The target was Flowering locus C variant 3 from Pentapetalae, possibly a single domain of it: MGRRKLQLQRIEDKSRCQVTFSKRRSGLIKKARELSVLCDVDLALIIFSSRGRLYEFCSADSLAGILERYQSRIAEEAVASGAPKAEAT

The starting design was a 68-residue minibinder: DMKVSLILVGKSPSGKEVILKIPFPEDEEEKREALRSARKFLEELGLSEEKIEKAMRIIEEMFELVAQ

In silico complex, binder last:
Amino acid sequence: MGRRKLQLQRIEDKSRCQVTFSKRRSGLIKKARELSVLCDVDLALIIFSSRGRLYEFCSADSLAGILERYQSRIAEEAVASGAPKAEAT
Amino acid sequence: DMKVSLILVGKSPSGKEVILKIPFPEDEEEKREALRSARKFLEELGLSEEKIEKAMRIIEEMFELVAQ
């Protein structure tokens, strides 16, 4: 005994939503590459989806290296001044 | 919905490292502030005005992709 085709239709709608996010993410990455080449800069692109999933792009060097340099800048601004324990989420 | 940040790392003509983080704006005032900061960063890199204008257009287009 089979089920109705309505379940297949639901699956296709979900896939369409993911394609829209993927298309926007791909467009962002493409423009980030153009920006990196034009300006001769390293860059990182950090994307959180509505579901809270993290996506990252790095143009040339290690993403960890870029993030480390930025984190050092933030530490100089004294956001968390002596609590090396992971109190962040 | 989608939350995006862009981090840029370059060098000024004197060789100093210049870094900027741009959280993508959620309203028009944040957008103007983000673009102003981006332009200052690009000027610190010593880019020609032609390159700065092209880069600013790319950044603005990136903001529009997320706003859609």

The site was a strand edge flanked by helices. The binder's first strand paired with target D42 to F48, with side chains pointing to both faces of the shared sheet. On one face, binder I7 and the second strand met the target helix bearing I66, R69, Y70 and R73. On the other, binder V4, L6 and L8 lay over target L43, L45 and I47, while the binder's second helix followed the target helix from R24 to L38. All structures and outcomes here were computed, not measured, and real binding could differ.

The first step, K3M with L6Y in the binder, was predicted to bind more weakly than the start. M3 retained the backbone hydrogen bond to target F48. In the first strand, L6 had touched target L43 and L45, whereas Y6 kept only the latter, and binder V4 and F24 both lost target L28. The larger ring may have disturbed the packing around it. The start remained the running best.

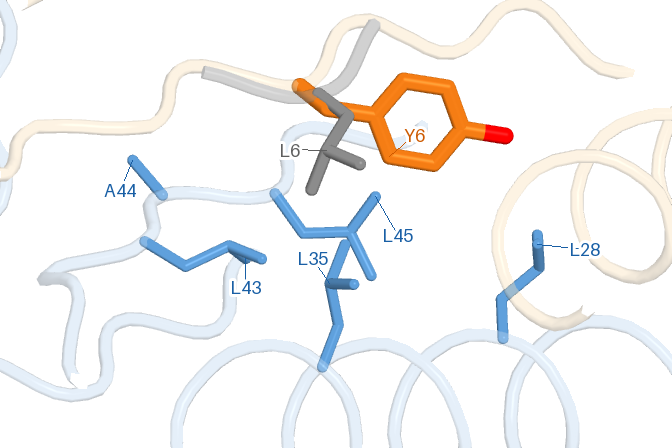
Binder L6Y is shown with the old side chain gray, the new one orange, and target residues including L28, L43 and L45 blue. Each close-up shows one of several predicted models, with close polar atoms joined by dashes; the description keeps to bonds found in a majority of the models.

Next came I7V, L8K and E17M, which the calculation strongly disfavored. V7 still reached target Y70, but exchanged I66 for the strand residues A44 and I46. K8 gave up the leucine's packing against target L43, and M17, in the second strand, could not preserve the salt bridge to target R69. Putting a charge in a greasy patch and removing an ion pair were both plausible costs.

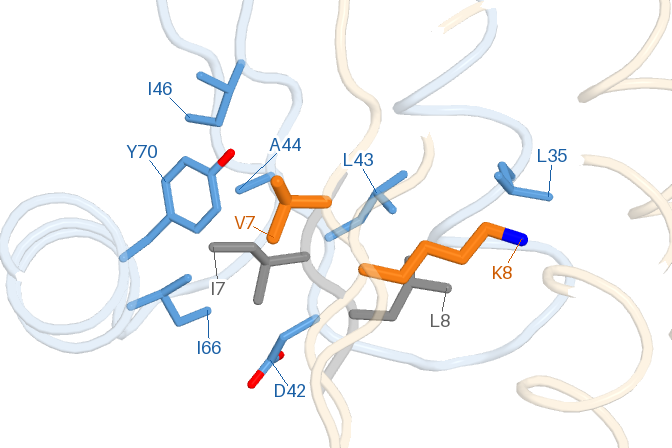
Binder I7V and L8K are shown among target L35, L43, A44, I46, I66 and Y70.

I19M, L42I and E61S were predicted to be tolerated, with no gain, and were not kept. M19 covered target R69, Y70 and R73 as isoleucine had, and binder position 42 only grazed target C39 either way. In the second helix, S61 replaced the salt bridge to target K31 with a hydrogen bond, suggesting that a neutral polar partner could serve that lysine.

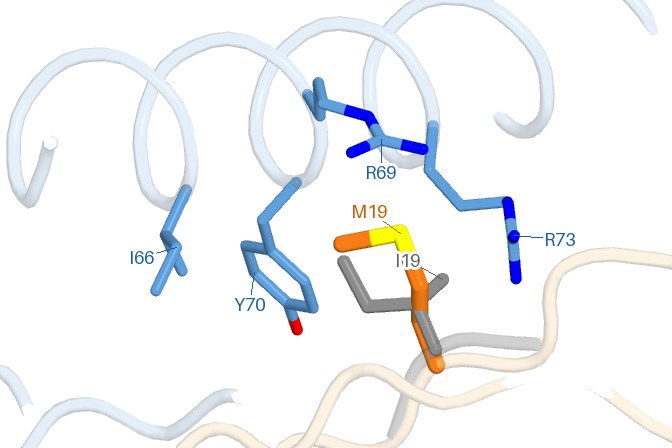
Binder I19M is shown beside target I66, R69, Y70 and R73.

With K3R, L8Y and L65R, the design was predicted to bind much more weakly. R3 kept the strand pairing, while Y8 moved from target L43 to L35. Near the end of the second helix, L65 had rested on target G27, L28 and K31. R65 packed against G27 alone, lost the backbone hydrogen bond to target R24 and brought its positive charge close to K31, probably adding repulsion to the loss of packing.

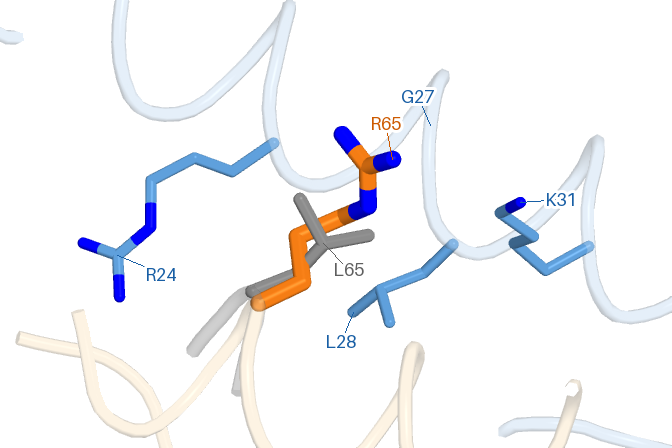
Binder L65R is shown with target R24, G27, L28 and K31.

The pair I7F and I19V was predicted to bind more tightly and became the running best. I7 had contacted target I66 and Y70, whereas F7 spanned I46, L67 and Y70, linking the target's strand and helix. Alongside it, V19 kept target Y70 and R73 and traded R69 for I74. The aromatic ring likely filled this hydrophobic space better, perhaps with the smaller neighbor making room, although neither replacement was tested alone.

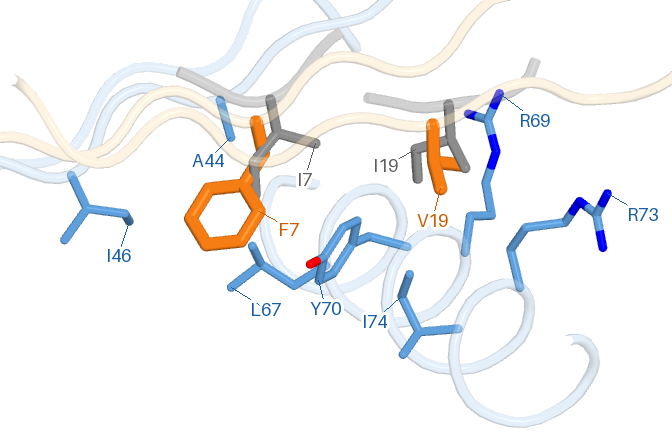
Binder I7F and I19V are shown with target I46, L67, R69, Y70, R73 and I74.

On that background, K3A with V4L was computed to be highly unfavorable. A3 maintained the backbone bond to target F48, and L4 kept the valine's contacts with target L28 and I47 while adding target L45. The contacts did not explain the drop. Leucine may have crowded the site, or both replacements may have made the strand less stable.

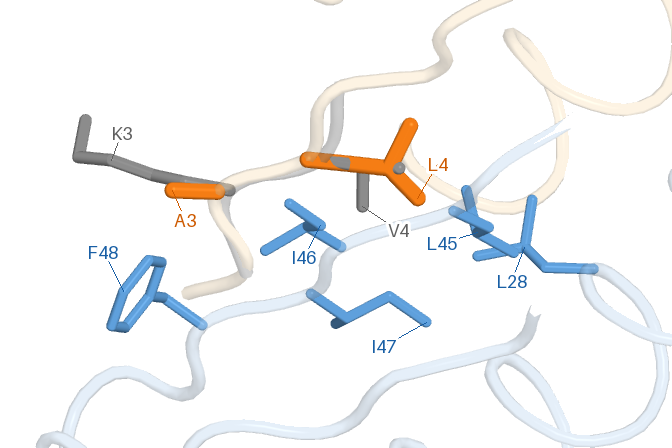
Binder V4L and K3A are shown near target L28, L45, I47 and F48.

The acidic replacements L47E, L65D and Q68D were predicted to be damaging. E47, in a binder loop, still lay against target C39, while the terminal D68 lost a backbone hydrogen bond to target R24. D65 gained such a bond and a salt bridge to target K31, but surrendered the leucine's packing on G27, L28 and K31. Binder E61 also lost its bridge to K31, so the new ion pair seemed only to displace an existing one.

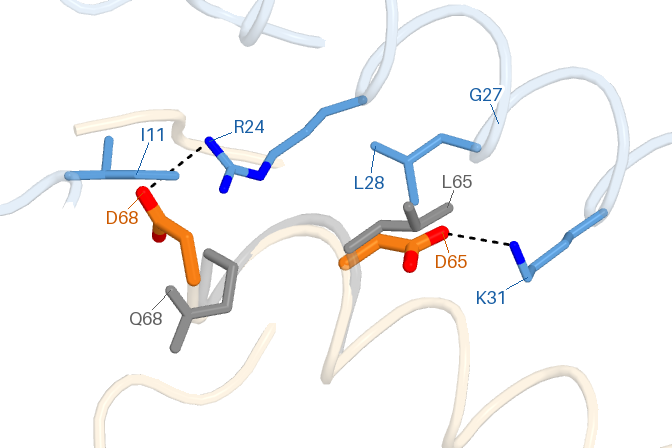
Binder L65D and Q68D are shown with target R24, G27, L28 and K31.

S5T, L8V and E33R were favored by the calculation and were carried forward into the new running best. T5 preserved the backbone bond to target I46, and V8 added target V41 to the existing L43 contact. Binder V9, itself unchanged, now settled against target D42, I66 and Y70. Position 33, in the binder's first helix, had no lasting target contact before or after. Threonine and valine are beta-branched and suit strands, so they may have seated this one better, though a contribution from R33 could not be excluded.

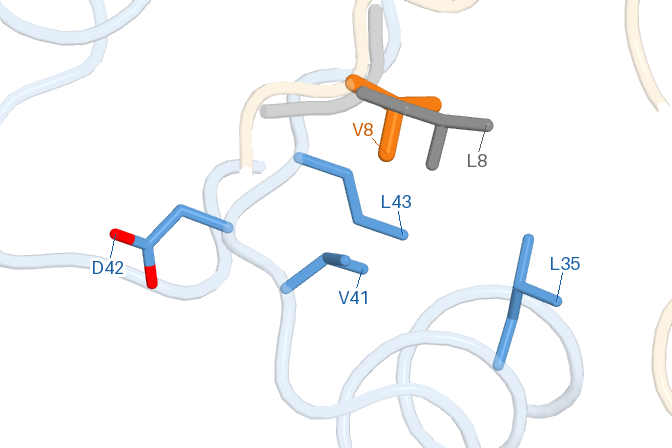
Binder L8V is shown among target L35, V41, D42 and L43.

The step combining K3R, L42A and K51D was computed to be neutral, leaving the running best in place. R3 paired with target F48 through its backbone, A42 lost only a glancing contact with target C39, and D51 leaned on target L38 as lysine had. None of the original side chains appeared essential.

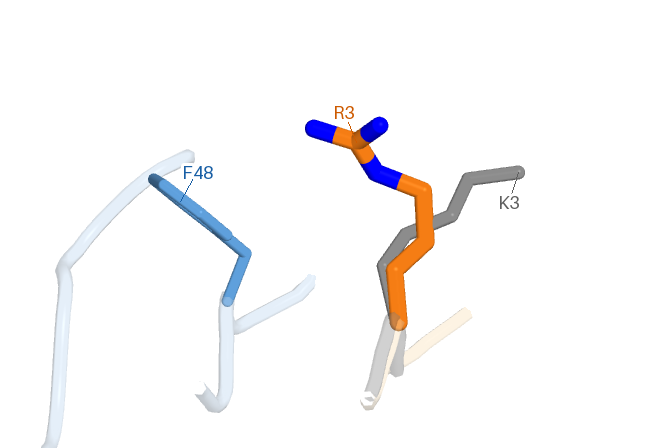
Binder K3R is shown next to target F48.

For F7A with L47A, the prediction was much weaker binding. A7 kept its backbone bond to target A44 but lost all the ring's packing on I46, L67 and Y70. A47 no longer reached target C39, and binder V9 lost its recently gained packing. Strand pairing apparently could not make up for the missing hydrophobic bulk.

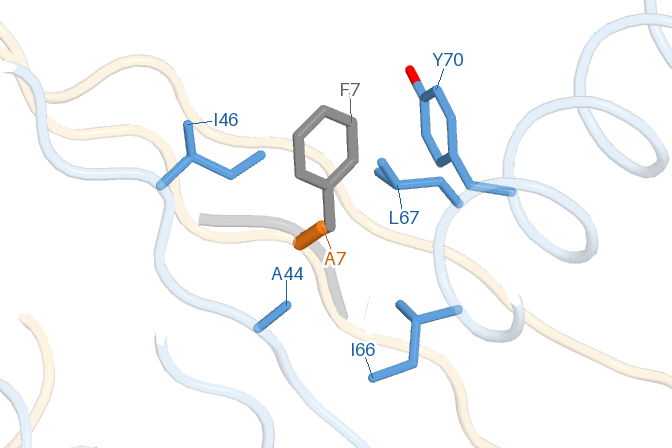
Binder F7A is shown with target A44, I46, I66, L67 and Y70.

K3M and E17F together were strongly disfavored by the calculation. The backbone bond from binder position 3 again survived. E17 had formed a salt bridge with target R69 and both packed against R73 and made a backbone hydrogen bond to it, while F17 simply rested on R69. An acid seemed the better match for these arginines, consistent with the earlier step containing E17M.

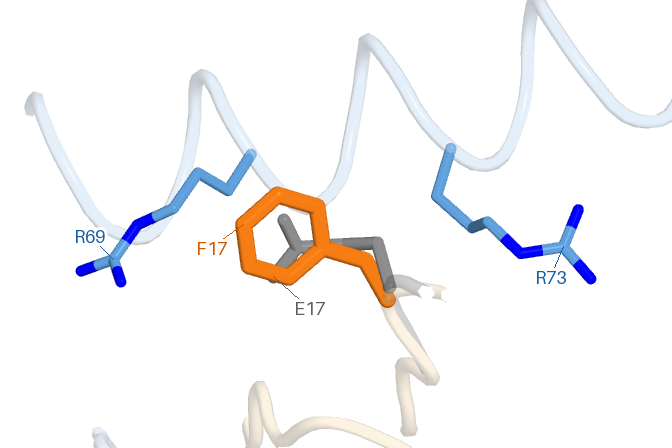
Binder E17F is shown beside target R69 and R73.

The combination F7L, V19S and L47W was predicted to be very damaging. L7 held target L67 and Y70 but no longer reached I46. S19 kept target Y70 and lost R73, as did the packing of binder E17. W47 added a hydrogen bond to the backbone of target C39. Thinner hydrophobic cover around Y70 was a likely cause, though the bulky tryptophan might also have cost something.

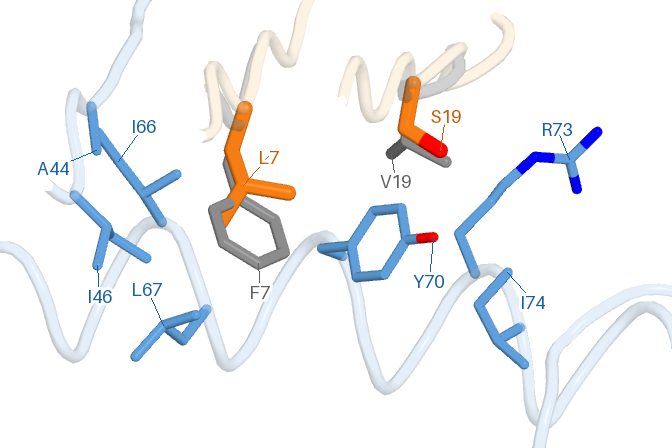
Binder F7L and V19S are shown with target I46, L67, Y70, R73 and I74.

K3N, K54R and L65I left predicted binding about the same and were not adopted. N3 maintained the strand pairing, and R54, in the second helix, made fuller contact with target L38. I65 kept target G27 and L28 and shifted from K31 to R24, where it also made a backbone hydrogen bond. Unlike the charged residues tried there, isoleucine preserved nonpolar contact with L28, which may explain the tolerance.

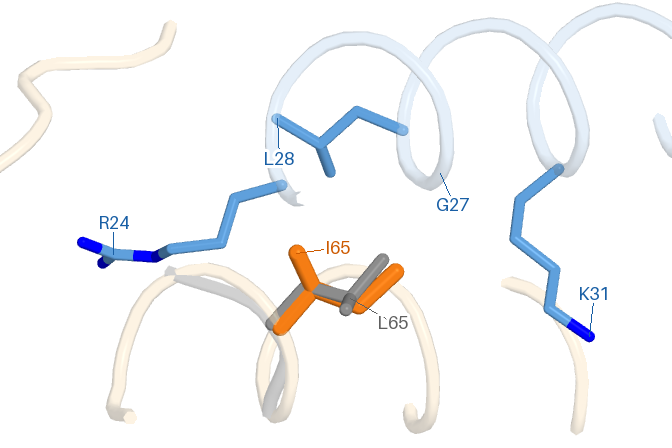
Binder L65I is shown against target R24, G27, L28 and K31.

Introducing two tyrosines, V4Y and I59Y, was computed to be strongly unfavorable. Y4 touched target L28, L45 and I47, just as L4 had. In the second helix, Y59 lost the isoleucine's contact with target L35, and binder V9 again lost its packing. Both enlargements of V4 had thus added a contact within a poorer design, hinting that space there was limited.

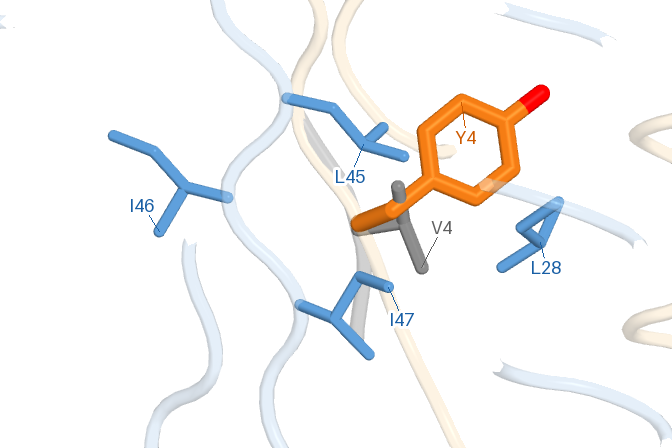
Binder V4Y is shown among target L28, L45, I46 and I47.

The calculation was indifferent to K16I with F41Y, so the running best stood. In the second strand, I16 removed a positive charge near target R73 but made no stable contact of its own. In the first helix, Y41 only brushed target V41, where phenylalanine had packed. Relief of repulsion may have offset lost packing, or neither mattered much.

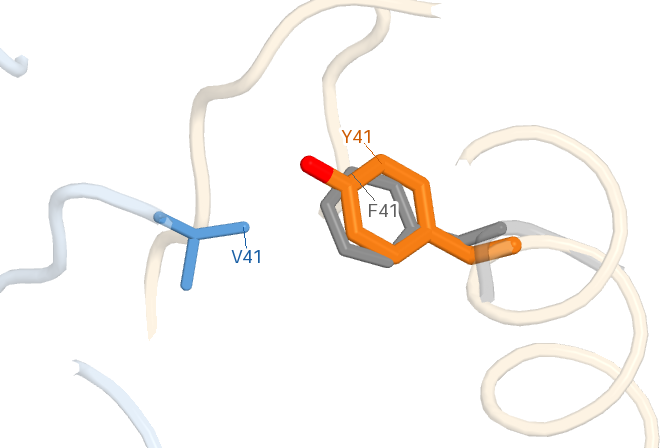
Binder F41Y is shown next to target V41.

K21I, K54F and E61P were predicted to bind far more weakly. I21 lost the second strand's lysine contact with target Y70, and F54 remained at the margin of target L38. P61 still touched target K31, without the salt bridge. Since the variant containing S61 had lost that bridge with no net penalty, proline's disruption of the helix or the loss at Y70 seemed more likely explanations.

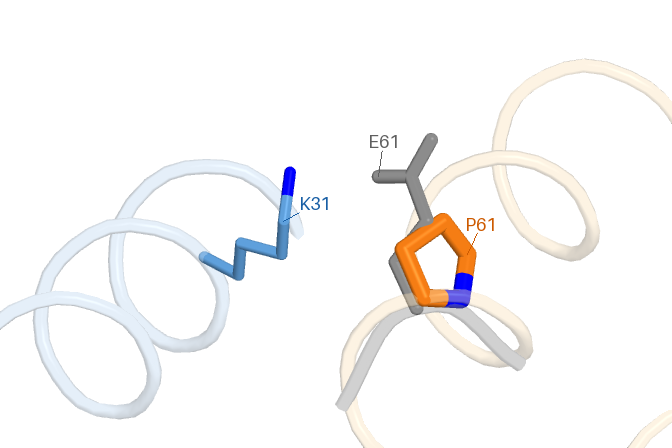
Binder E61P is shown beside target K31.

The best design overall carried S5T, I7F, L8V, I19V and E33R. It had a confidently modelled interface and was predicted to bind far more tightly than the start: DMKVTLFVVGKSPSGKEVVLKIPFPEDEEEKRRALRSARKFLEELGLSEEKIEKAMRIIEEMFELVAQ

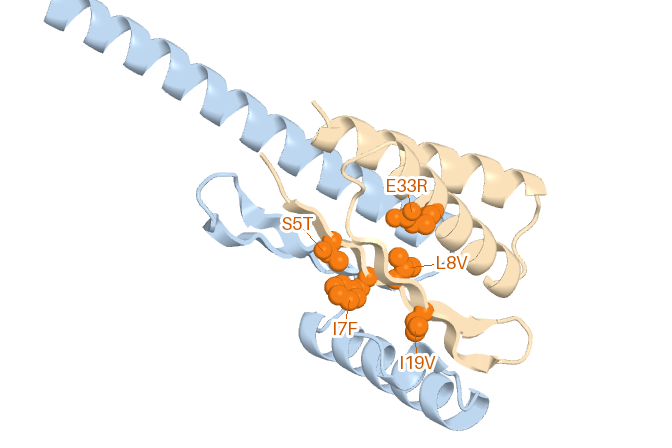
The whole final complex is shown with the target pale blue, the binder pale orange and the side chains that differ from the start as orange spheres.

Taken together, the predictions favored a binder strand paired along target D42 to F48, with well-fitted hydrophobic side chains on both faces. Because replacements always came in groups, the preferences at single positions remained inferences. On one face, the favored arrangement was phenylalanine at binder position 7, reaching target I46, L67 and Y70, with valine at 19 and an acid at 17 facing target R69 and R73. Elsewhere in the strand it was compact, beta-branched residues: valine at 4 and 8, and threonine at 5. Along the second helix, the favored designs kept binder I58, I59 and M62 against the target surface from L28 to L35, while leucine or isoleucine served at 65, and glutamate or serine at 61 partnered target K31. Binder positions 3, 16, 42, 51 and 54 accepted some variation.

The predictions disfavored designs that shrank binder position 7, enlarged 4, 6, 8 or 59, placed a charge at 8 or 65, removed the acid at 17, or put proline in the second helix.